User: The target is a methionine--tRNA ligase from Bacteria candidate phyla, possibly just one domain of it.

Target sequence: MISIDEFKKTELKVGKVLKVEEIEGLDKLYKLTVDLGEEKPRTILAGVKQFLKPKDLKNKNIVVVANLEPKEVRGVLSEGMLLAAEDEKGQPTLISPVAKVSPGTVIR

Starting minibinder: GREEFFAAFRALKELRDRVAEAERRGELTPERKREFAAEYERIRRILSSEEYRRYRGLKAWEQIMYEDDIESYLRQ

How does this design sit on the target?

Advisor: It leans on its fourth helix. Binder W61 rests against target L68, K71 and M81, M65 against target L29, L45 and V73, and I64 against target K28 and G47. Binder D68 hydrogen-bonds to the backbone of a target loop at D27, K28 and L29. Nearby, binder E67 and E71 form salt bridges with target K28, as D69 does with target R74. All structures and binding effects here are computed estimates, untested by experiment.

User: In the first trial, is binding preserved, improved or reduced by the binder swap D68Y?

Advisor: Greatly reduced, the prediction says. The small aspartate nestles against target L26 through L29, where its carboxylate can accept hydrogen bonds from backbone NH groups. A bulky, neutral tyrosine probably can't reproduce that fit, and the variant has no reliable pose. The starting design stays.

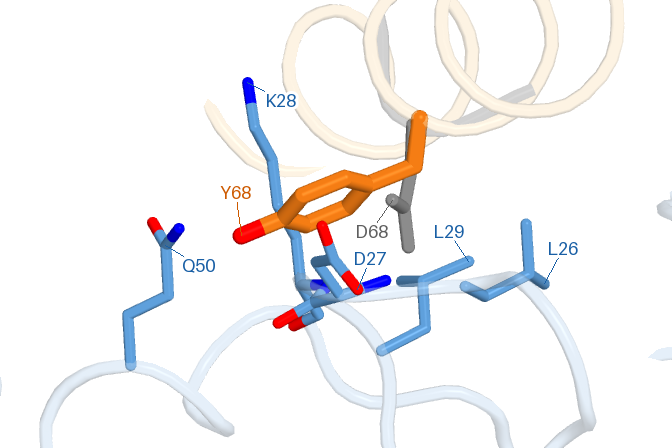
D68Y laid onto the earlier pose near target L26, D27, K28 and L29, with the old side chain gray, the new one orange and target residues blue. In every panel, a dashed line is a polar contact in that particular model; the text goes by what most predictions agree on, which may be fewer bonds.

User: Does R16G+D69W+Y73D weaken or strengthen binding?

Advisor: It weakens predicted binding, so it is dropped. Binder R16 only grazes target E72, but D69 and Y73 both hold target R74, by a salt bridge and a hydrogen bond. Disturbing both may be the cost, or glycine may loosen the first helix. The new placement is too uncertain to tell.

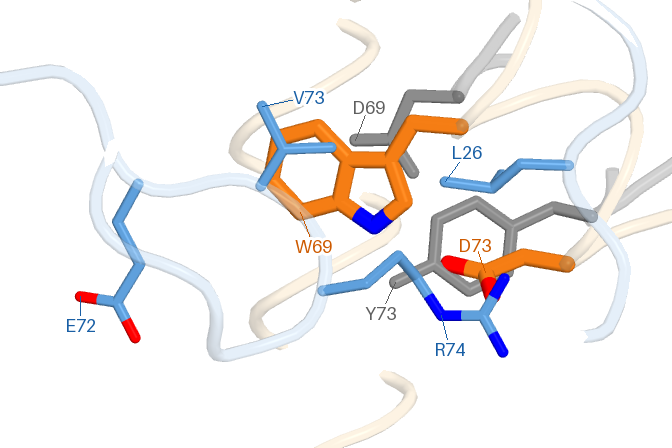
D69W and Y73D beside target L26, E72, V73 and R74.

User: E67L+D69A: good idea or bad idea for binding?

Advisor: Bad idea by the prediction, with a steep drop. The binder's two acids pair with target K28 and R74, and neither leucine nor alanine can form a salt bridge. That may be why no clear pose emerges, though the swaps can't be judged separately.

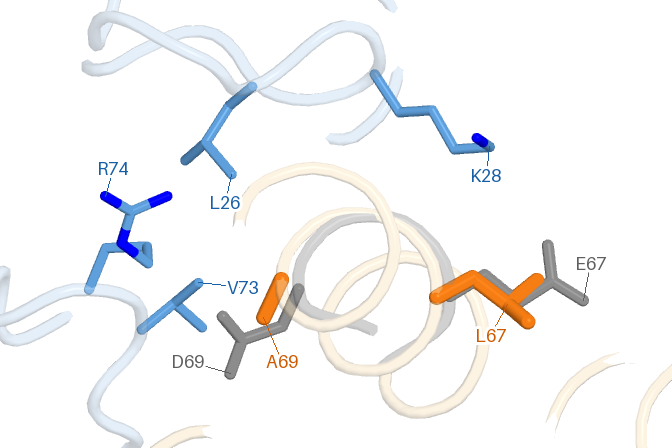
E67L and D69A with target L26, K28, V73 and R74.

User: Is binding preserved, improved or reduced following E67S+Y73L?

Advisor: Reduced in the model, with no dependable pose. Serine lacks the reach and charge of binder E67 toward target K28, and leucine lacks the hydroxyl that Y73 offers target R74. Either could matter. The starting design is still the best so far.

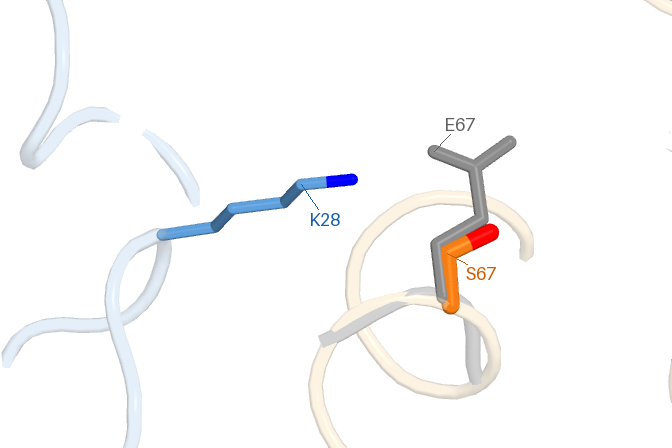
E67S next to target K28.

User: Does R53E+W61L+E67Q weaken or strengthen it?

Advisor: It is predicted to weaken it sharply, leaving the binding mode unresolved. Leucine probably can't cover target L68, K71 and M81 as the binder's broad tryptophan does. Glutamine also gives up the charge facing target K28, and position 53 turns acidic where it brushes target E88. All three could contribute.

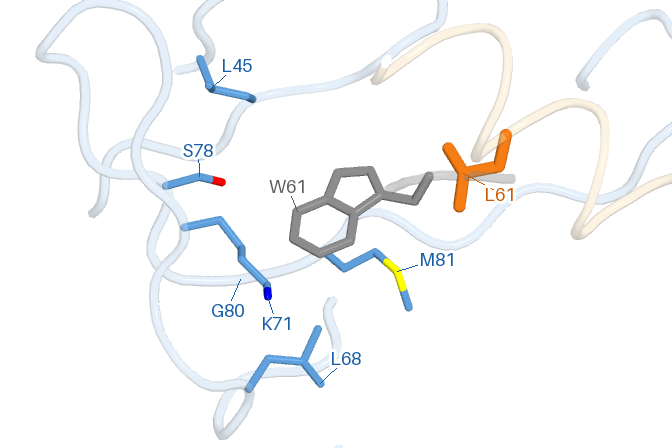
W61L laid onto the earlier pose, among target L45, L68, K71 and M81.

User: Is R53Q+D68E+E71A a good idea for binding?

Advisor: No, predicted affinity falls. Binder R53 has little contact to lose, while alanine removes E71's salt bridge to target K28. D68E keeps the charge but adds a carbon, which may push the carboxylate out of line with the target backbone. With no trustworthy pose, that is only an inference.

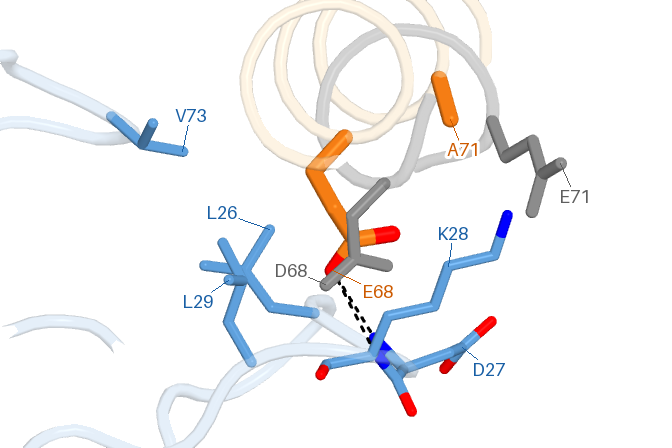
D68E and E71A by target L26, D27, K28 and L29.

User: Does S48E+R53N+D69E preserve, improve or reduce binding?

Advisor: It improves predicted binding, and this becomes the best design so far. Binder E69 lies against target V73 and R74, though without the aspartate's salt bridge, and binder R16 gains a hydrogen bond to the backbone of target E72. Neither E48 nor N53 touches the target steadily at this stage. These shifts don't clearly explain the gain or single out a swap.

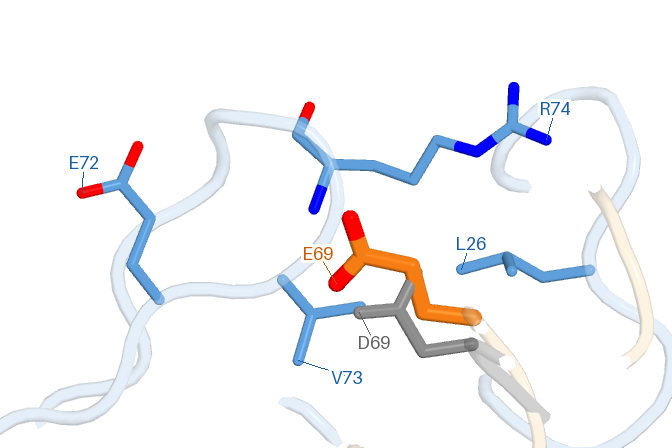
D69E with target L26, E72, V73 and R74.

User: On that new background, does I64A weaken or strengthen binding?

Advisor: It weakens it in the model, so it isn't kept. Isoleucine reaches target K28 and G47, but alanine reaches only K28. Binder M65 and E67 gain some packing, yet R16 loses its hydrogen bond, D68 and E69 lose some packing, and E71 sits near the like charge of target D27. The smaller side chain seems to let the helix shift.

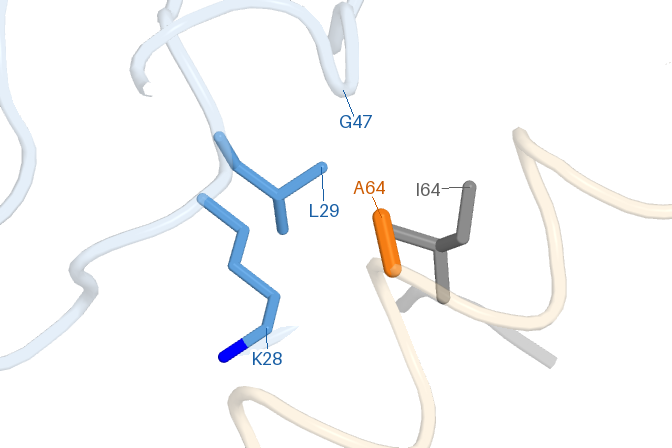
I64A facing target K28, L29 and G47.

User: What about P30E+I64A+Y73I, good idea or bad?

Advisor: Good idea; predicted affinity rises and all three swaps are carried forward. Binder A64 again touches only target K28, I73 leans on target R74 as the tyrosine did, and E30 makes no lasting contact. Binder E23 gains a salt bridge with target R74, while R16's hydrogen bond and E69's contact with target V73 disappear. Since I64A alone scores worse, its companions apparently more than compensate, together or singly.

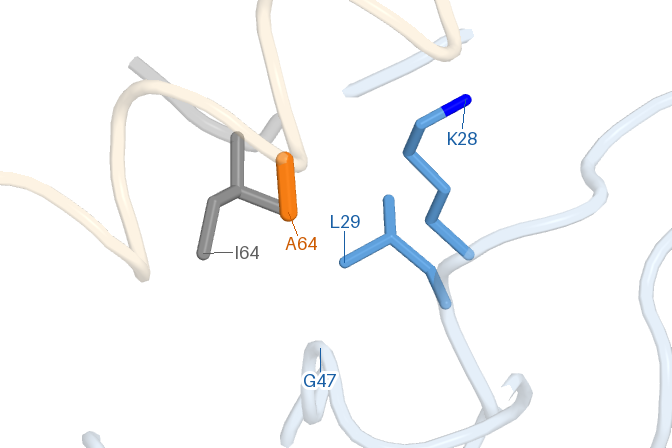
I64A alongside target K28, L29 and G47.

User: Is binding preserved, improved or reduced with E23D+Y40T?

Advisor: Heavily reduced, as computed, and the binder no longer settles in a clear position. Aspartate may be too short to keep E23's bridge to target R74. Binder Y40 has no steady target contact, but replacing a large ring could unsettle the binder's own fold.

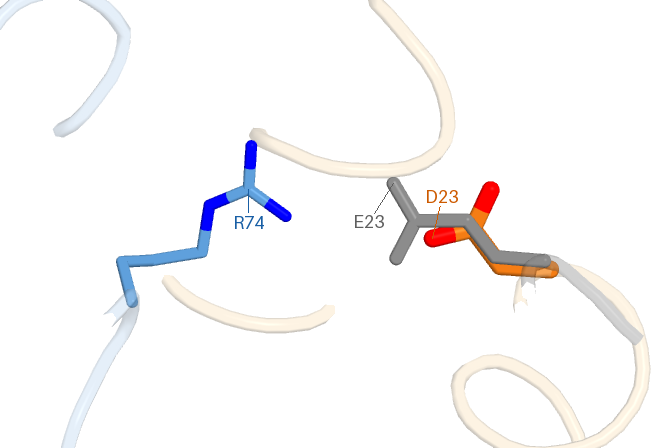
E23D near target R74.

User: Does T29S+M65V+D68E weaken or strengthen binding?

Advisor: The prediction is a major weakening, with no credible pose. Binder M65 stretches across target L29, L45, K71 and V73, which a short, branched valine is unlikely to manage. D68E again lengthens the side chain that grips the target loop. Binder T29 makes no regular contact, so the other two are the likelier causes.

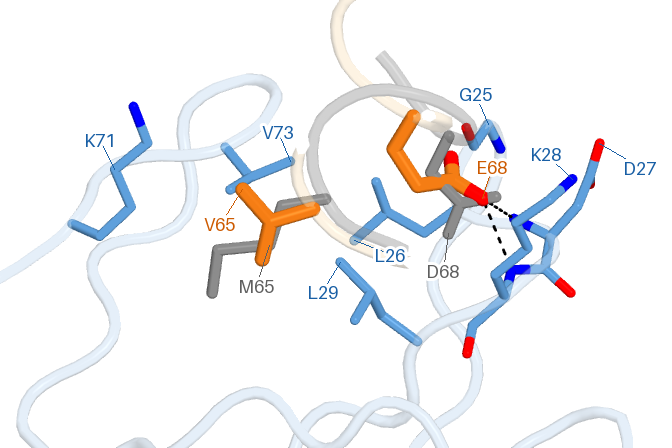
M65V and D68E among target D27, K28, L29, K71 and V73.

User: And W61K+M65W, good or bad for binding?

Advisor: Bad; expected affinity drops a long way. In the best design so far, binder W61 adds a hydrogen bond to the backbone of target L45 to its packing. Lysine puts a charge into that largely greasy site, and a rigid tryptophan may not fit where methionine bends. The model can't place this variant with confidence.

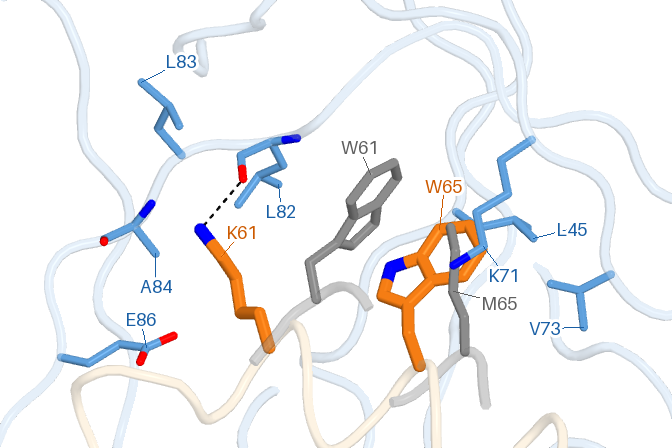
W61K and M65W with target L45, K71, V73 and L83.

User: Following R45K+Y52A, is binding preserved, improved or reduced?

Advisor: Improved, according to the prediction, making this the best design so far. Neither binder position touches the target consistently before or after, so contacts don't explain it. An effect on how the binder's helices fit together is possible.

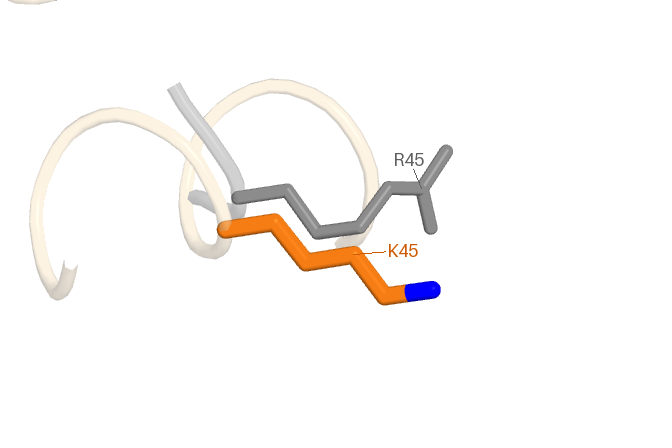
R45K, with no target residue close enough to be drawn.

User: Does R56N+E67K+E69Q weaken or strengthen binding?

Advisor: It weakens modeled binding severely, and the pose becomes uncertain. E67K turns a salt-bridge partner of target K28 into a like charge, the most obvious suspect. Binder E69 now only skims target E72, V73 and R74, and R56 has no stable contact, but neither swap can be cleared.

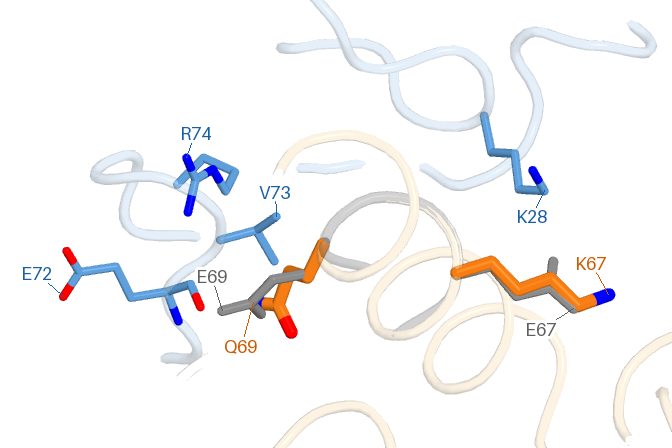
E67K and E69Q laid onto the earlier pose, near target K28, E72, V73 and R74.

User: E71T: good idea or bad idea?

Advisor: Good idea, with higher predicted affinity, and it is kept. Binder E71 bridges to target K28 but also sits close to the negative target D27. Neutral threonine just brushes target G25 and D27. Meanwhile binder E48 picks up a salt bridge with target K28, and binder R56 forms one with target E86. The swap plausibly relieves a repulsion while another acid takes over the pairing.

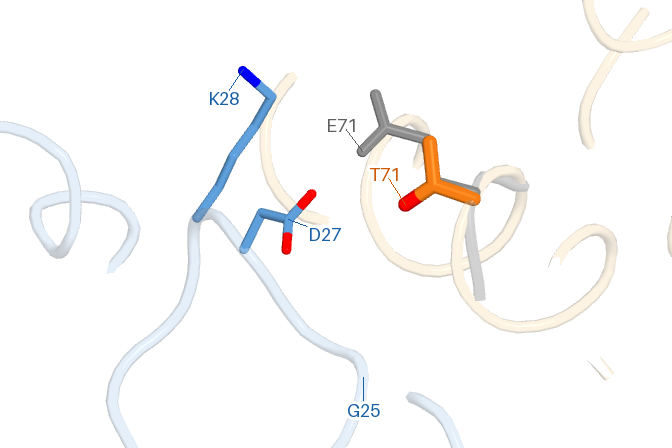
E71T beside target G25, D27 and K28.

User: Is binding preserved, improved or reduced by K59Y?

Advisor: Preserved; the prediction hardly moves. Neither lysine nor tyrosine at binder position 59 engages the target steadily, which fits the lack of effect. The best design so far keeps K59.

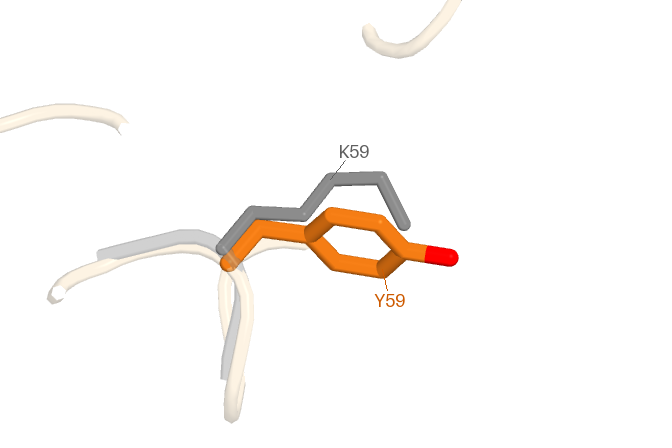
K59Y, with no target residue near enough to show.

User: Does E23D+A64G+Q76N weaken or strengthen binding?

Advisor: It weakens it greatly in the model, which finds no convincing pose. E23D again shortens a partner of target R74. Binder A64 only lightly meets target K28, L29 and G47, but glycine could destabilize the main binding helix. Q76 has just a glancing contact with target R74. Both trials containing E23D fare poorly, though neither isolates it.

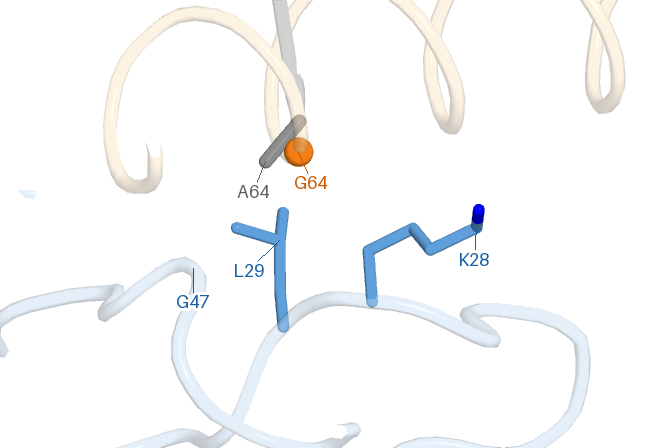
A64G opposite target K28, L29 and G47.

User: Is N53Y+E67W+D68F a good or bad idea for binding?

Advisor: Bad, with a large predicted loss and no settled pose. Binder N53 by now hydrogen-bonds to the backbone of target E88 and K89, E67 pairs with target K28, and D68 holds the loop around it. Large aromatic rings probably suit none of these polar roles.

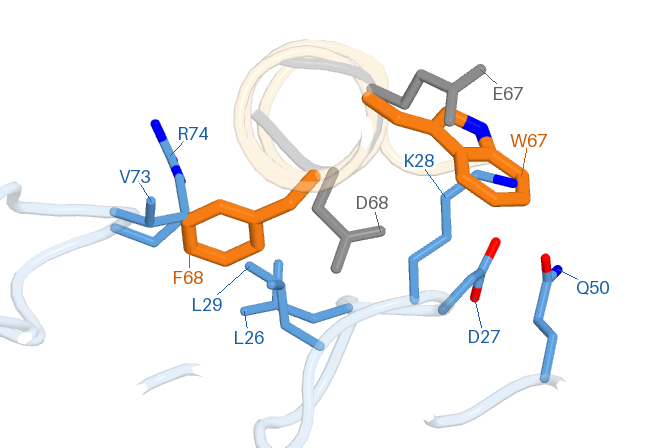
E67W and D68F laid onto the earlier pose, by target L26, D27, K28 and L29.

User: Which design comes out best overall?

Advisor: The one from the E71T trial, which carries P30E+R45K+S48E+Y52A+R53N+I64A+D69E+E71T+Y73I. It is predicted to bind far better than the start, with a confidently modeled interface.

Final sequence: GREEFFAAFRALKELRDRVAEAERRGELTEERKREFAAEYERIRKILESEEANRYRGLKAWEQAMYEDEITSILRQ

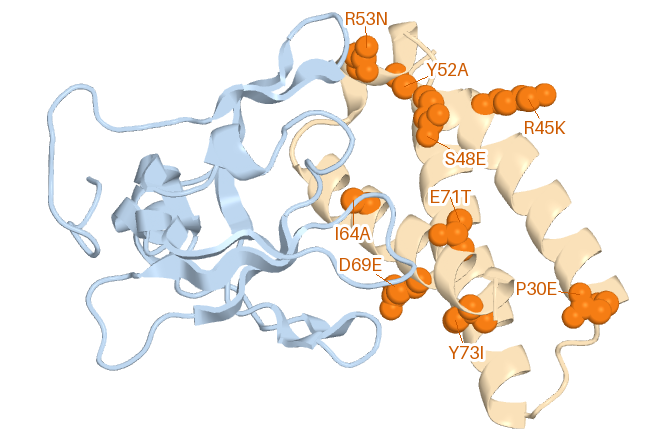
The final complex, with the target pale blue, the binder pale orange and side chains that differ from the start as orange spheres.

User: So what does this target want from a binder?

Advisor: The predictions favor a helix with aspartate at binder position 68, bonded to the backbone of target D27 through L29. Beside it they favor W61 and a long, flexible M65, covering the patch around target L29, L45, L68, V73 and M81. Only position 68 is changed on its own, so the case for the other two rests on contacts and combined swaps.

Around that core, the favored design matches charges: binder E48 and E67 with target K28, E23 with target R74, R56 with target E86, and R75 with target D27. Binder E69 rests on target V73, S72 and I73 flank target R74, and N53 bonds to the backbone of target E88 and K89. At binder position 71, neutral threonine is preferred to an acid near target D27.

The predictions argue against lengthening or enlarging binder D68 and, less directly, against replacing W61 or M65, removing the negative charge at 67, or shortening E23. Trimming I64 is unfavorable alone but tolerated with other swaps, so each change needs judging in the design that carries it.